Designing a minibinder against Treponema ComJ

The most distinctive residue at this site is a tyrosine on a loop near the N terminus of the target, the Treponema competence protein ComJ. The starting design, a 70-residue minibinder, gathers helices 1, 3 and 4 and its C-terminal tail around that ring. Every structure and every change in binding described here comes from computation, with nothing measured.

Target sequence, possibly a single domain: MKELDLSYKQFCIFNIGLDNPFNDWTDIQVQQGFSIRKESIAVMTISEAGILVVDILEEDIIIECSQRIIEFEFFVEANGVEIATITNSFQIQLKNGRYKIRIQLCSEYDGKDTCYISFLKLQQDERLPRYLKYDEEITKLTNFVLDGKSAT

Starting binder: SSSSAARARRRDLLRMIRQIQLFLGYDPDASAEYYAQMSDEQLEEALRELKREVEEAANDEEFRERRQPR

Structure prediction before any mutation:
Amino acid sequence: MKELDLSYKQFCIFNIGLDNPFNDWTDIQVQQGFSIRKESIAVMTISEAGILVVDILEEDIIIECSQRIIEFEFFVEANGVEIATITNSFQIQLKNGRYKIRIQLCSEYDGKDTCYISFLKLQQDERLPRYLKYDEEITKLTNFVLDGKSAT
Amino acid sequence: SSSSAARARRRDLLRMIRQIQLFLGYDPDASAEYYAQMSDEQLEEALRELKREVEEAANDEEFRERRQPR
């Protein structure tokens, strides 16, 4: 488990060494709850600021308290990824390859969030990204926008 | 051991400073030499000041709209 200082209602996951890991947010990307490009996934959190606890799961399980669950396809190219809020981060060593990243968000109270992250084997014919569980902040869209832009 | 840990800590400080500068819209290459001359203690203080700037930038509505999902 790692604790990150949460601000700006987001964290991101990106390949280690990516120079500019943060993404800008458009209205549609806010509605869908994430801003994704090839190299970096920015995920909208439930709390705007506070503490984000990150727990990396070794098993393919659904956490009962989860209020929002989304899965992404992601290609690890740097033998690991970095998981970051605006102000701090940590790195995880992973073999290079294609993953299904499952992100499960729980909020104990405003300003105390937990994010459960799994790096799973991508199954054939899965359509990603997808939500397994929506909350009231996420608009159900027919098609997601996947052309995120680095913050400049 | 402690020298290796100190070098790793310094690399992490410089990486975080660079990432925050990019988030704030600064050019980290323009200030890279300035930070490279600092001690580890000075880098830690510089990082704390950049983190305060991140918090203050949230009060600028135009900046927040581009950088924060709302």

The tyrosine is the target's Tyr8, which forms a largely nonpolar surface with Pro21, Phe22 and Ile86. The target also offers acidic Asp19 and Glu82 to helix 1, and a patch including Trp25, Val30 and Met44 to the tail. Each trial makes two swaps in the running best, so their individual effects can only be inferred.

Trial 1 makes Q19K and F23L in helix 1, and predicted binding is much weaker. The binder's Gln19 starts against target Pro21, and its Phe23 among target Tyr8, Phe22 and Ile86. The variant cannot be placed reliably, so its contacts are unknown. Leucine may underfill the aromatic site, and lysine may put charge on a nonpolar surface.

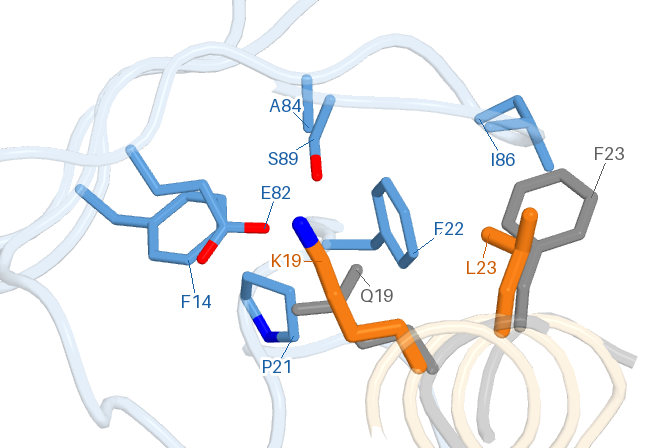
Q19K and F23L are overlaid on the earlier pose, with old side chains gray, new ones orange, and target residues including Pro21, Phe22 and Ile86 blue. Here and below, any dashes link polar atoms that lie close in one sampled model; the text counts only contacts that most of the models share.

Trial 2, L22R with P69D, is predicted to be highly deleterious. The binder's Leu22 lies against target Asp19 and Asn20, while its Pro69 nestles among target Lys9, Gln10, Trp25, Val30 and Met44. No dependable complex emerges after the swaps. One plausible cost is burying aspartate's charge in the proline's greasy pocket.

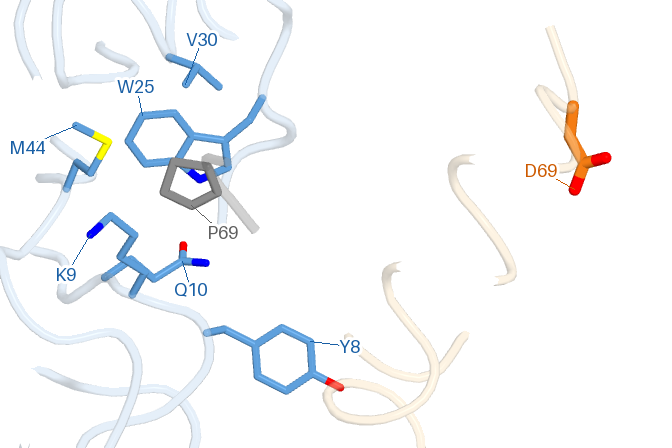
P69D is overlaid on the earlier pose near target Trp25, Val30 and Met44.

With R15I and A57D in trial 3, predicted binding is far weaker. The binder's Arg15 forms a salt bridge with target Glu82 and a hydrogen bond to Ser89, whereas isoleucine finds no lasting partner. Binder Leu22 also loses target Asp19. Position 57 only grazes target Tyr8 before and after, which makes the missing arginine the likelier cause.

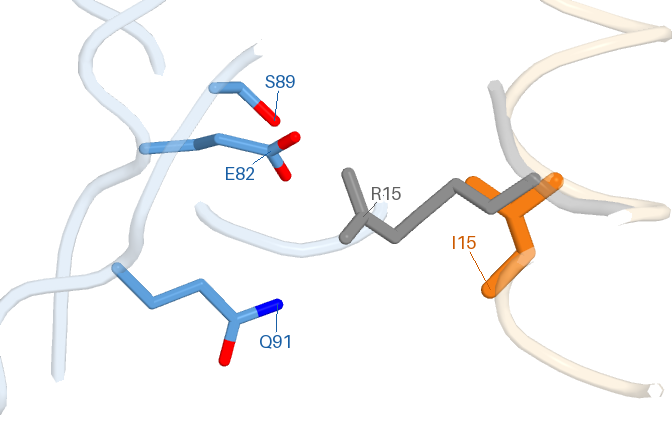
R15I is shown with target Glu82, Ser89 and Gln91.

Trial 4 pairs F23Y with A57L and is predicted to be damaging. The new tyrosine keeps the contacts with target Tyr8, Phe22 and Ile86, and position 57 stays peripheral. Elsewhere, binder Leu22 gains a backbone hydrogen bond to target Thr152, but binder Arg67 loses target Tyr8, Asp24 and Ala151. The added hydroxyl may disturb the neighbouring packing.

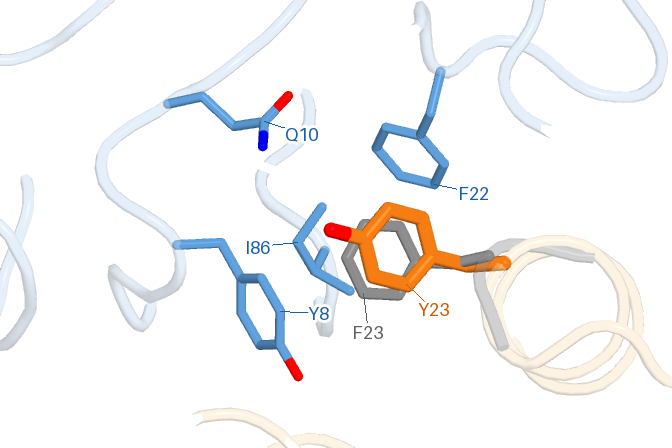
F23Y is shown among target Tyr8, Gln10, Phe22 and Ile86.

In trial 5, F23D and R66H make predicted binding much weaker, and the model finds no convincing placement. Aspartate replaces a packed ring with a short, charged group, probably a poor match for target Phe22 and Ile86. Histidine is also unlikely to reproduce the salt bridge from binder Arg66 to target Asp24.

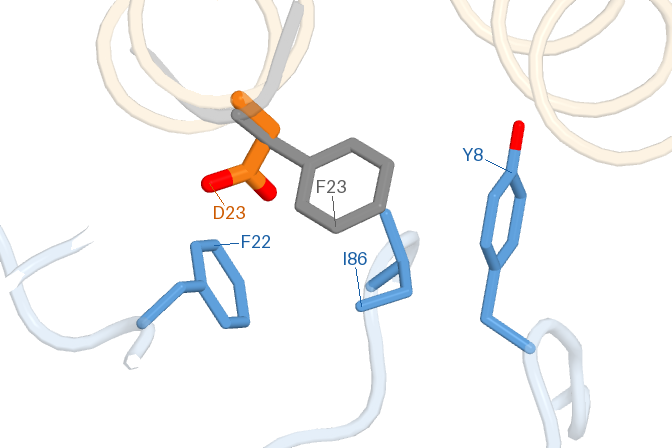
F23D is overlaid on the earlier pose beside target Tyr8, Phe22 and Ile86.

Trial 6 introduces E65N and Q68S, and predicted binding is stronger. Position 65, in helix 4, only brushes target Trp25 either way. In the tail, serine keeps glutamine's contact with target Tyr8 but gives up Lys9. Binder Arg66 gains packing against target Asp24, while binder Pro69 loses target Gln10. These contacts do not clearly explain the gain, though removing a negative charge near an acidic target may help. Both swaps enter the running best.

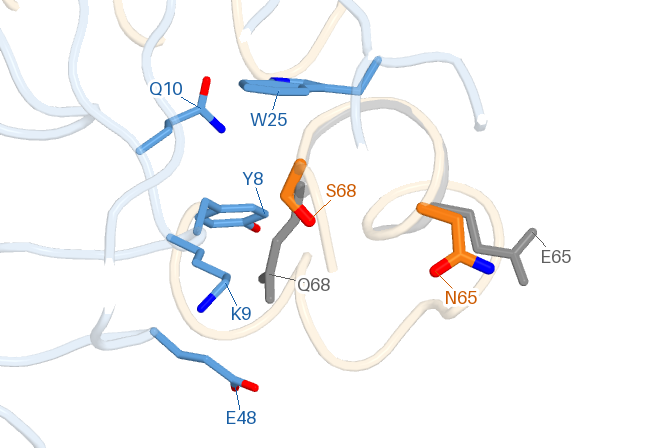
Q68S and E65N are shown with target Tyr8, Lys9 and Trp25.

Trial 7, Q19H with R67K, is predicted to be beneficial. In the running best, binder Gln19 touches target Pro21 and hydrogen bonds to Glu82. Histidine drops that bond and lies against target Phe14, Pro21 and Phe22, suggesting that a flat ring suits this aromatic corner. In helix 4, Lys67 keeps arginine's contact with target Tyr8 and backbone hydrogen bond to Gln10, loses Ala151 and the Asp24 salt bridge, and bonds to the backbone of Thr152. Binder Pro69 regains target Gln10, while binder Arg15 loses target Ser89 and binder Arg66 withdraws from target Asp24 and Trp25. Either swap could supply the gain, and both are carried forward.

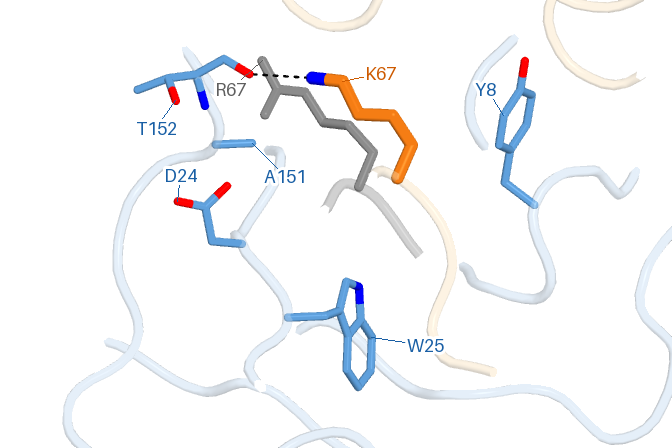
R67K is shown with target Tyr8, Asp24, Ala151 and Thr152.

F23Q and A57G, in trial 8, are predicted to be severely damaging. No trustworthy bound structure results. Glutamine presumably cannot replace a phenyl ring against target Tyr8, Phe22 and Ile86, and glycine may also loosen helix 3.

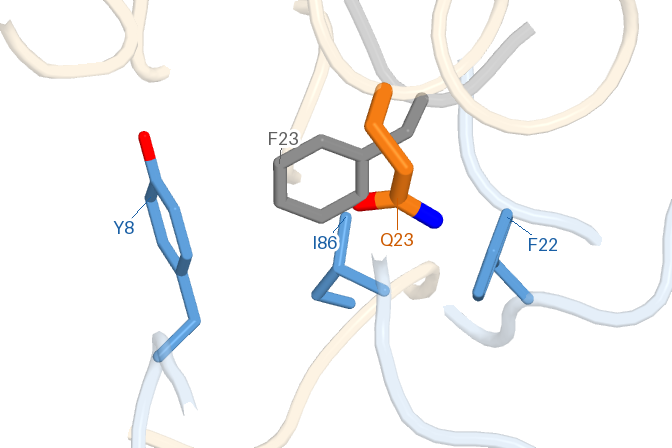
F23Q is overlaid on the earlier pose among target Tyr8, Phe22 and Ile86.

Trial 9 tries M16A and R70N, which are predicted to be neutral. Binder Met16 rests on target Thr87 and Asn88, while alanine hardly reaches Thr87. The new terminal asparagine hydrogen bonds to target Glu48. Binder Arg66 recovers target Asp24 and Trp25, but helix 3 loses some contact with target Thr87, and binder His19 leaves target Phe14. Gains and losses may cancel, and neither swap is kept.

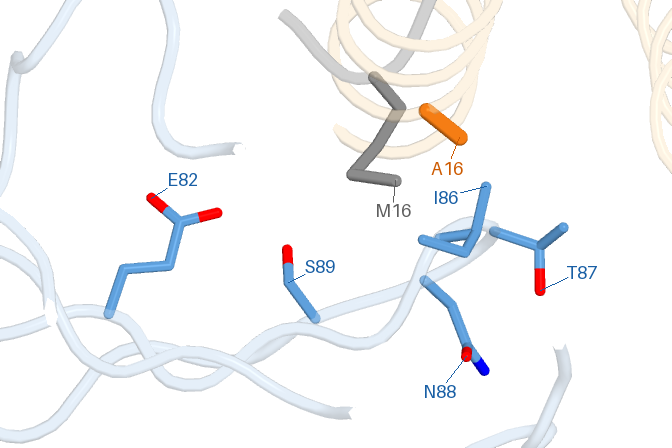
M16A is shown near target Thr87 and Asn88.

Trial 10 combines L22I with R70N, leaving predicted binding about the same. Isoleucine keeps leucine's contact with target Asn20 and adds Asp19. Binder Asn70 merely skims target Val30, as arginine does, so its hydrogen bond in the previous trial looks unreliable. The running best stands.

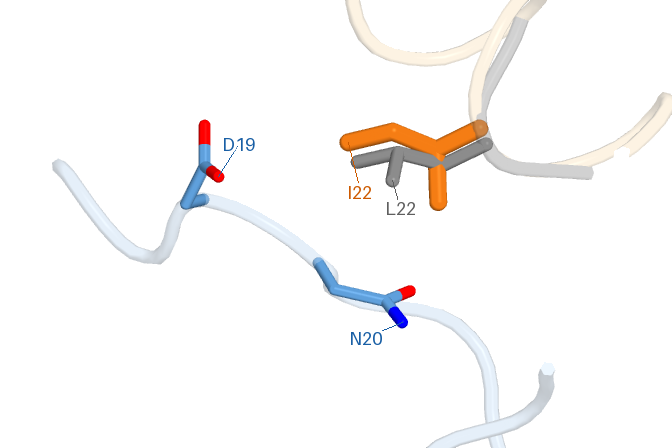
L22I is shown beside target Asp19 and Asn20.

In trial 11, M16L and S68L are predicted to be tolerated, with no real change. Binder Leu16 holds target Asn88 but loses Thr87, and binder Leu68 reaches target Lys9 and Glu48 as well as Tyr8. Binder Arg64 gains a salt bridge to that glutamate, while binder Lys51 loses its hydrogen bond to target Thr87 and binder Pro69 leaves target Gln10. Position 68 apparently has room for a larger side chain, but the pair is not adopted.

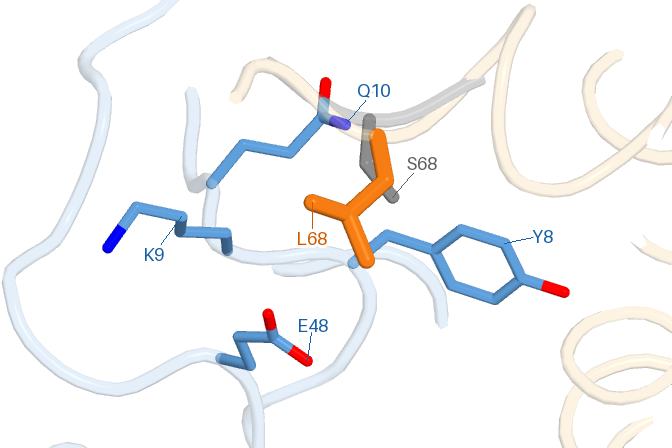
S68L is shown with target Tyr8, Lys9 and Glu48.

Trial 12 makes A58M and P69W, and predicted binding is far weaker. Methionine preserves alanine's packing and backbone hydrogen bond with target Tyr8, although binder Lys51 loses its bond to target Thr87. Tryptophan touches target Tyr8, Gln10 and Trp25 but misses Lys9, Val30 and Met44. It seems too bulky to sit where proline does.

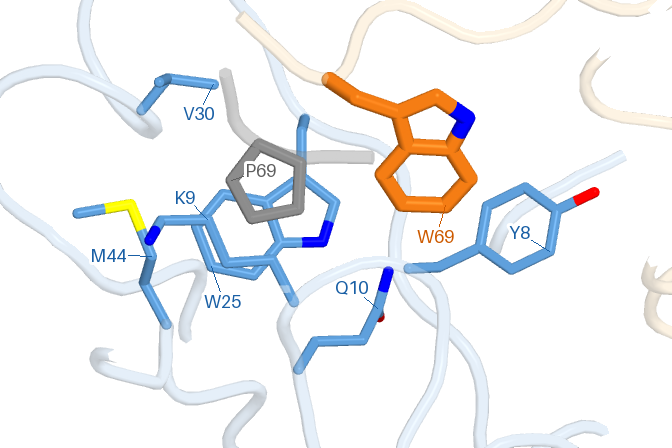
P69W is shown with target Tyr8, Trp25, Val30 and Met44.

The helix 4 swaps of trial 13, F63I and R66T, are predicted to be deleterious. Isoleucine still touches target Tyr8, and threonine gains a hydrogen bond between its backbone and that of target Trp25. However, binder Lys67 trades target Tyr8 for Ala151, binder His19 loses target Phe14, and binder Lys51 loses its bond to target Thr87. Poorer cover around the tyrosine may be responsible.

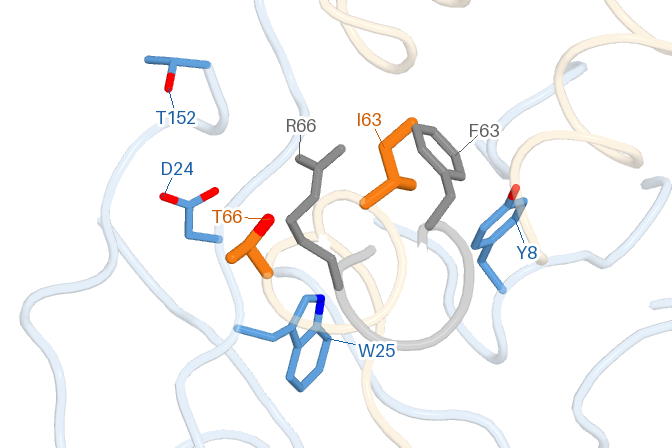
R66T and F63I are shown with target Tyr8, Asp24 and Trp25.

After R15L and K67N in trial 14, predicted binding is weaker. Leucine cannot make arginine's salt bridge with target Glu82. Asparagine retains the contacts with target Tyr8 and Gln10 but drops the bond to Thr152, perhaps for lack of reach. Either loss could matter.

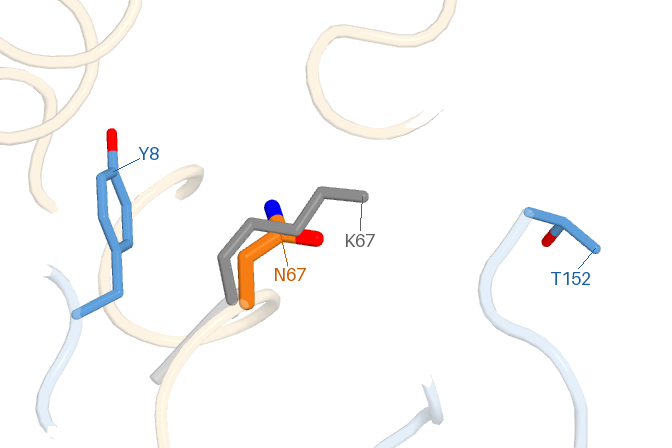
K67N is shown with target Tyr8 and Thr152.

Trial 15, R15T with H19L, is predicted to be damaging. Threonine forfeits the salt bridge to target Glu82 and scarcely meets Ser89. Leucine keeps target Phe22 but exchanges Phe14 and Pro21 for Ala84 and Asn88. The result fits a need for charge at binder position 15, a preference for a ring at 19, or both.

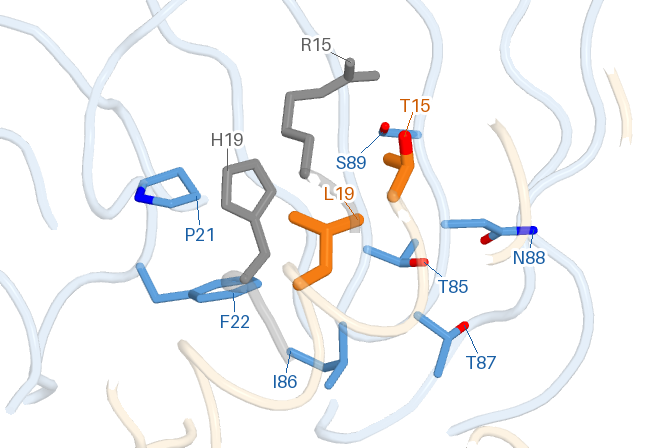
H19L and R15T are shown near target Pro21, Phe22, Asn88 and Ser89.

Trial 16 brings V54D and P69V, and predicted binding is much weaker, with no credible complex to inspect. Binder Val54 sits on helix 3 against target Tyr8, Ile86 and Thr87, where aspartate would probably pay heavily for shedding water. Valine at 69 stays nonpolar but lacks the ring that restrains the tail's backbone.

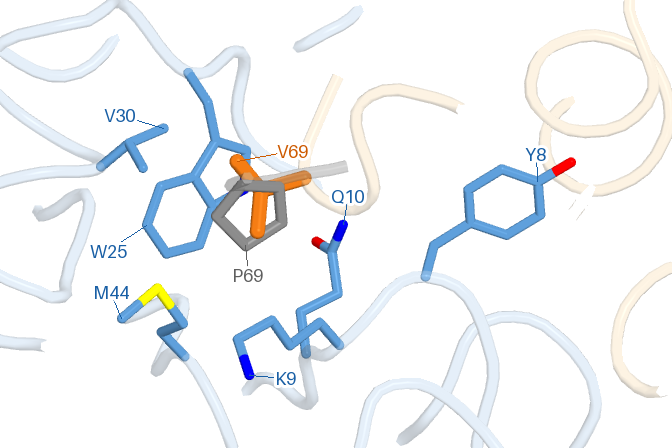
P69V is shown with target Trp25, Val30 and Met44.

In trial 17, H19G and P69Y are predicted to be strongly deleterious. Glycine gives up nearly all of histidine's packing, and tyrosine keeps only target Val30 from the proline's pocket. Binder Arg18 loses its salt bridge to target Asp19, and binder Met16 leaves target Asn88. New contacts, including those from binder Lys67 to target Asp24 and Trp25, apparently cannot compensate.

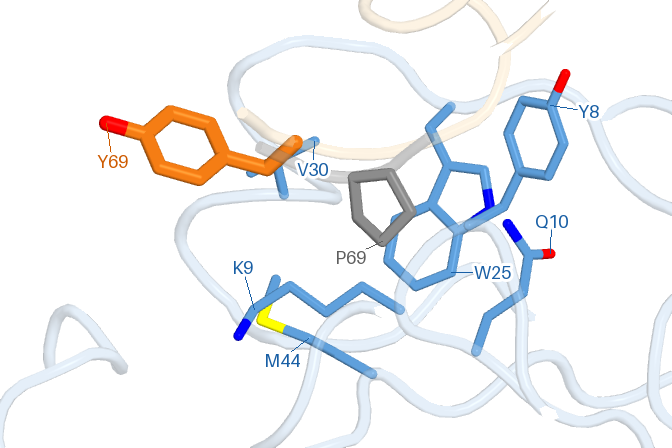
P69Y is shown near target Trp25, Val30 and Met44.

Trial 18 pairs R18T with F23I, making predicted binding far weaker. The variant's position on the target is uncertain. Threonine cannot replace arginine's salt bridge with target Asp19, and branched isoleucine probably fits among target Tyr8, Phe22 and Ile86 less well than a flat ring.

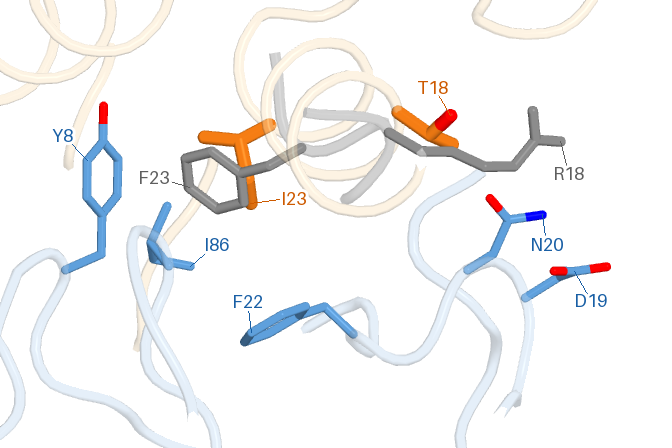
F23I and R18T are overlaid on the earlier pose with target Tyr8, Asp19, Phe22 and Ile86.

The overall best is the design from trial 7, carrying Q19H, E65N, R67K and Q68S. Its predicted binding is much stronger than that of the start, and its interface is modelled with confidence.

Final binder: SSSSAARARRRDLLRMIRHIQLFLGYDPDASAEYYAQMSDEQLEEALRELKREVEEAANDEEFRNRKSPR

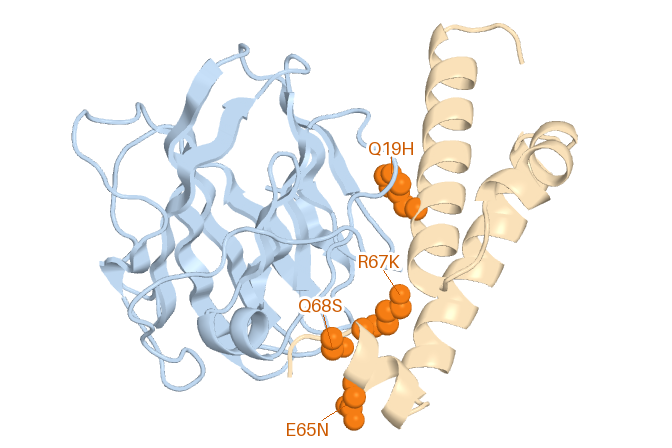
The final complex shows the target in pale blue and the binder in pale orange, with side chains that differ from the start as orange spheres.

Allowing for the pairing of swaps, the predictions favor a binder that surrounds target Tyr8 with its own Phe23, Val54, Ala58, Phe63 and Lys67, and seats Pro69 against target Trp25, Val30 and Met44. Phenylalanine at 23, proline at 69 and arginine at 15, opposite target Glu82, have the best support, since every variant replacing one is predicted to bind more weakly. More tentatively, the predictions favor histidine at 19 against target Phe14, Pro21 and Phe22, arginine at 18 for target Asp19, lysine at 67 for the backbone of target Thr152, and an uncharged residue at 65. Binder positions 16, 22, 68 and 70 appear to allow some variation. The changes to avoid are acidic side chains at 23, 54 or 69, large aromatics at 69, and loss of the rings and arginines that helix 1 presents to the target.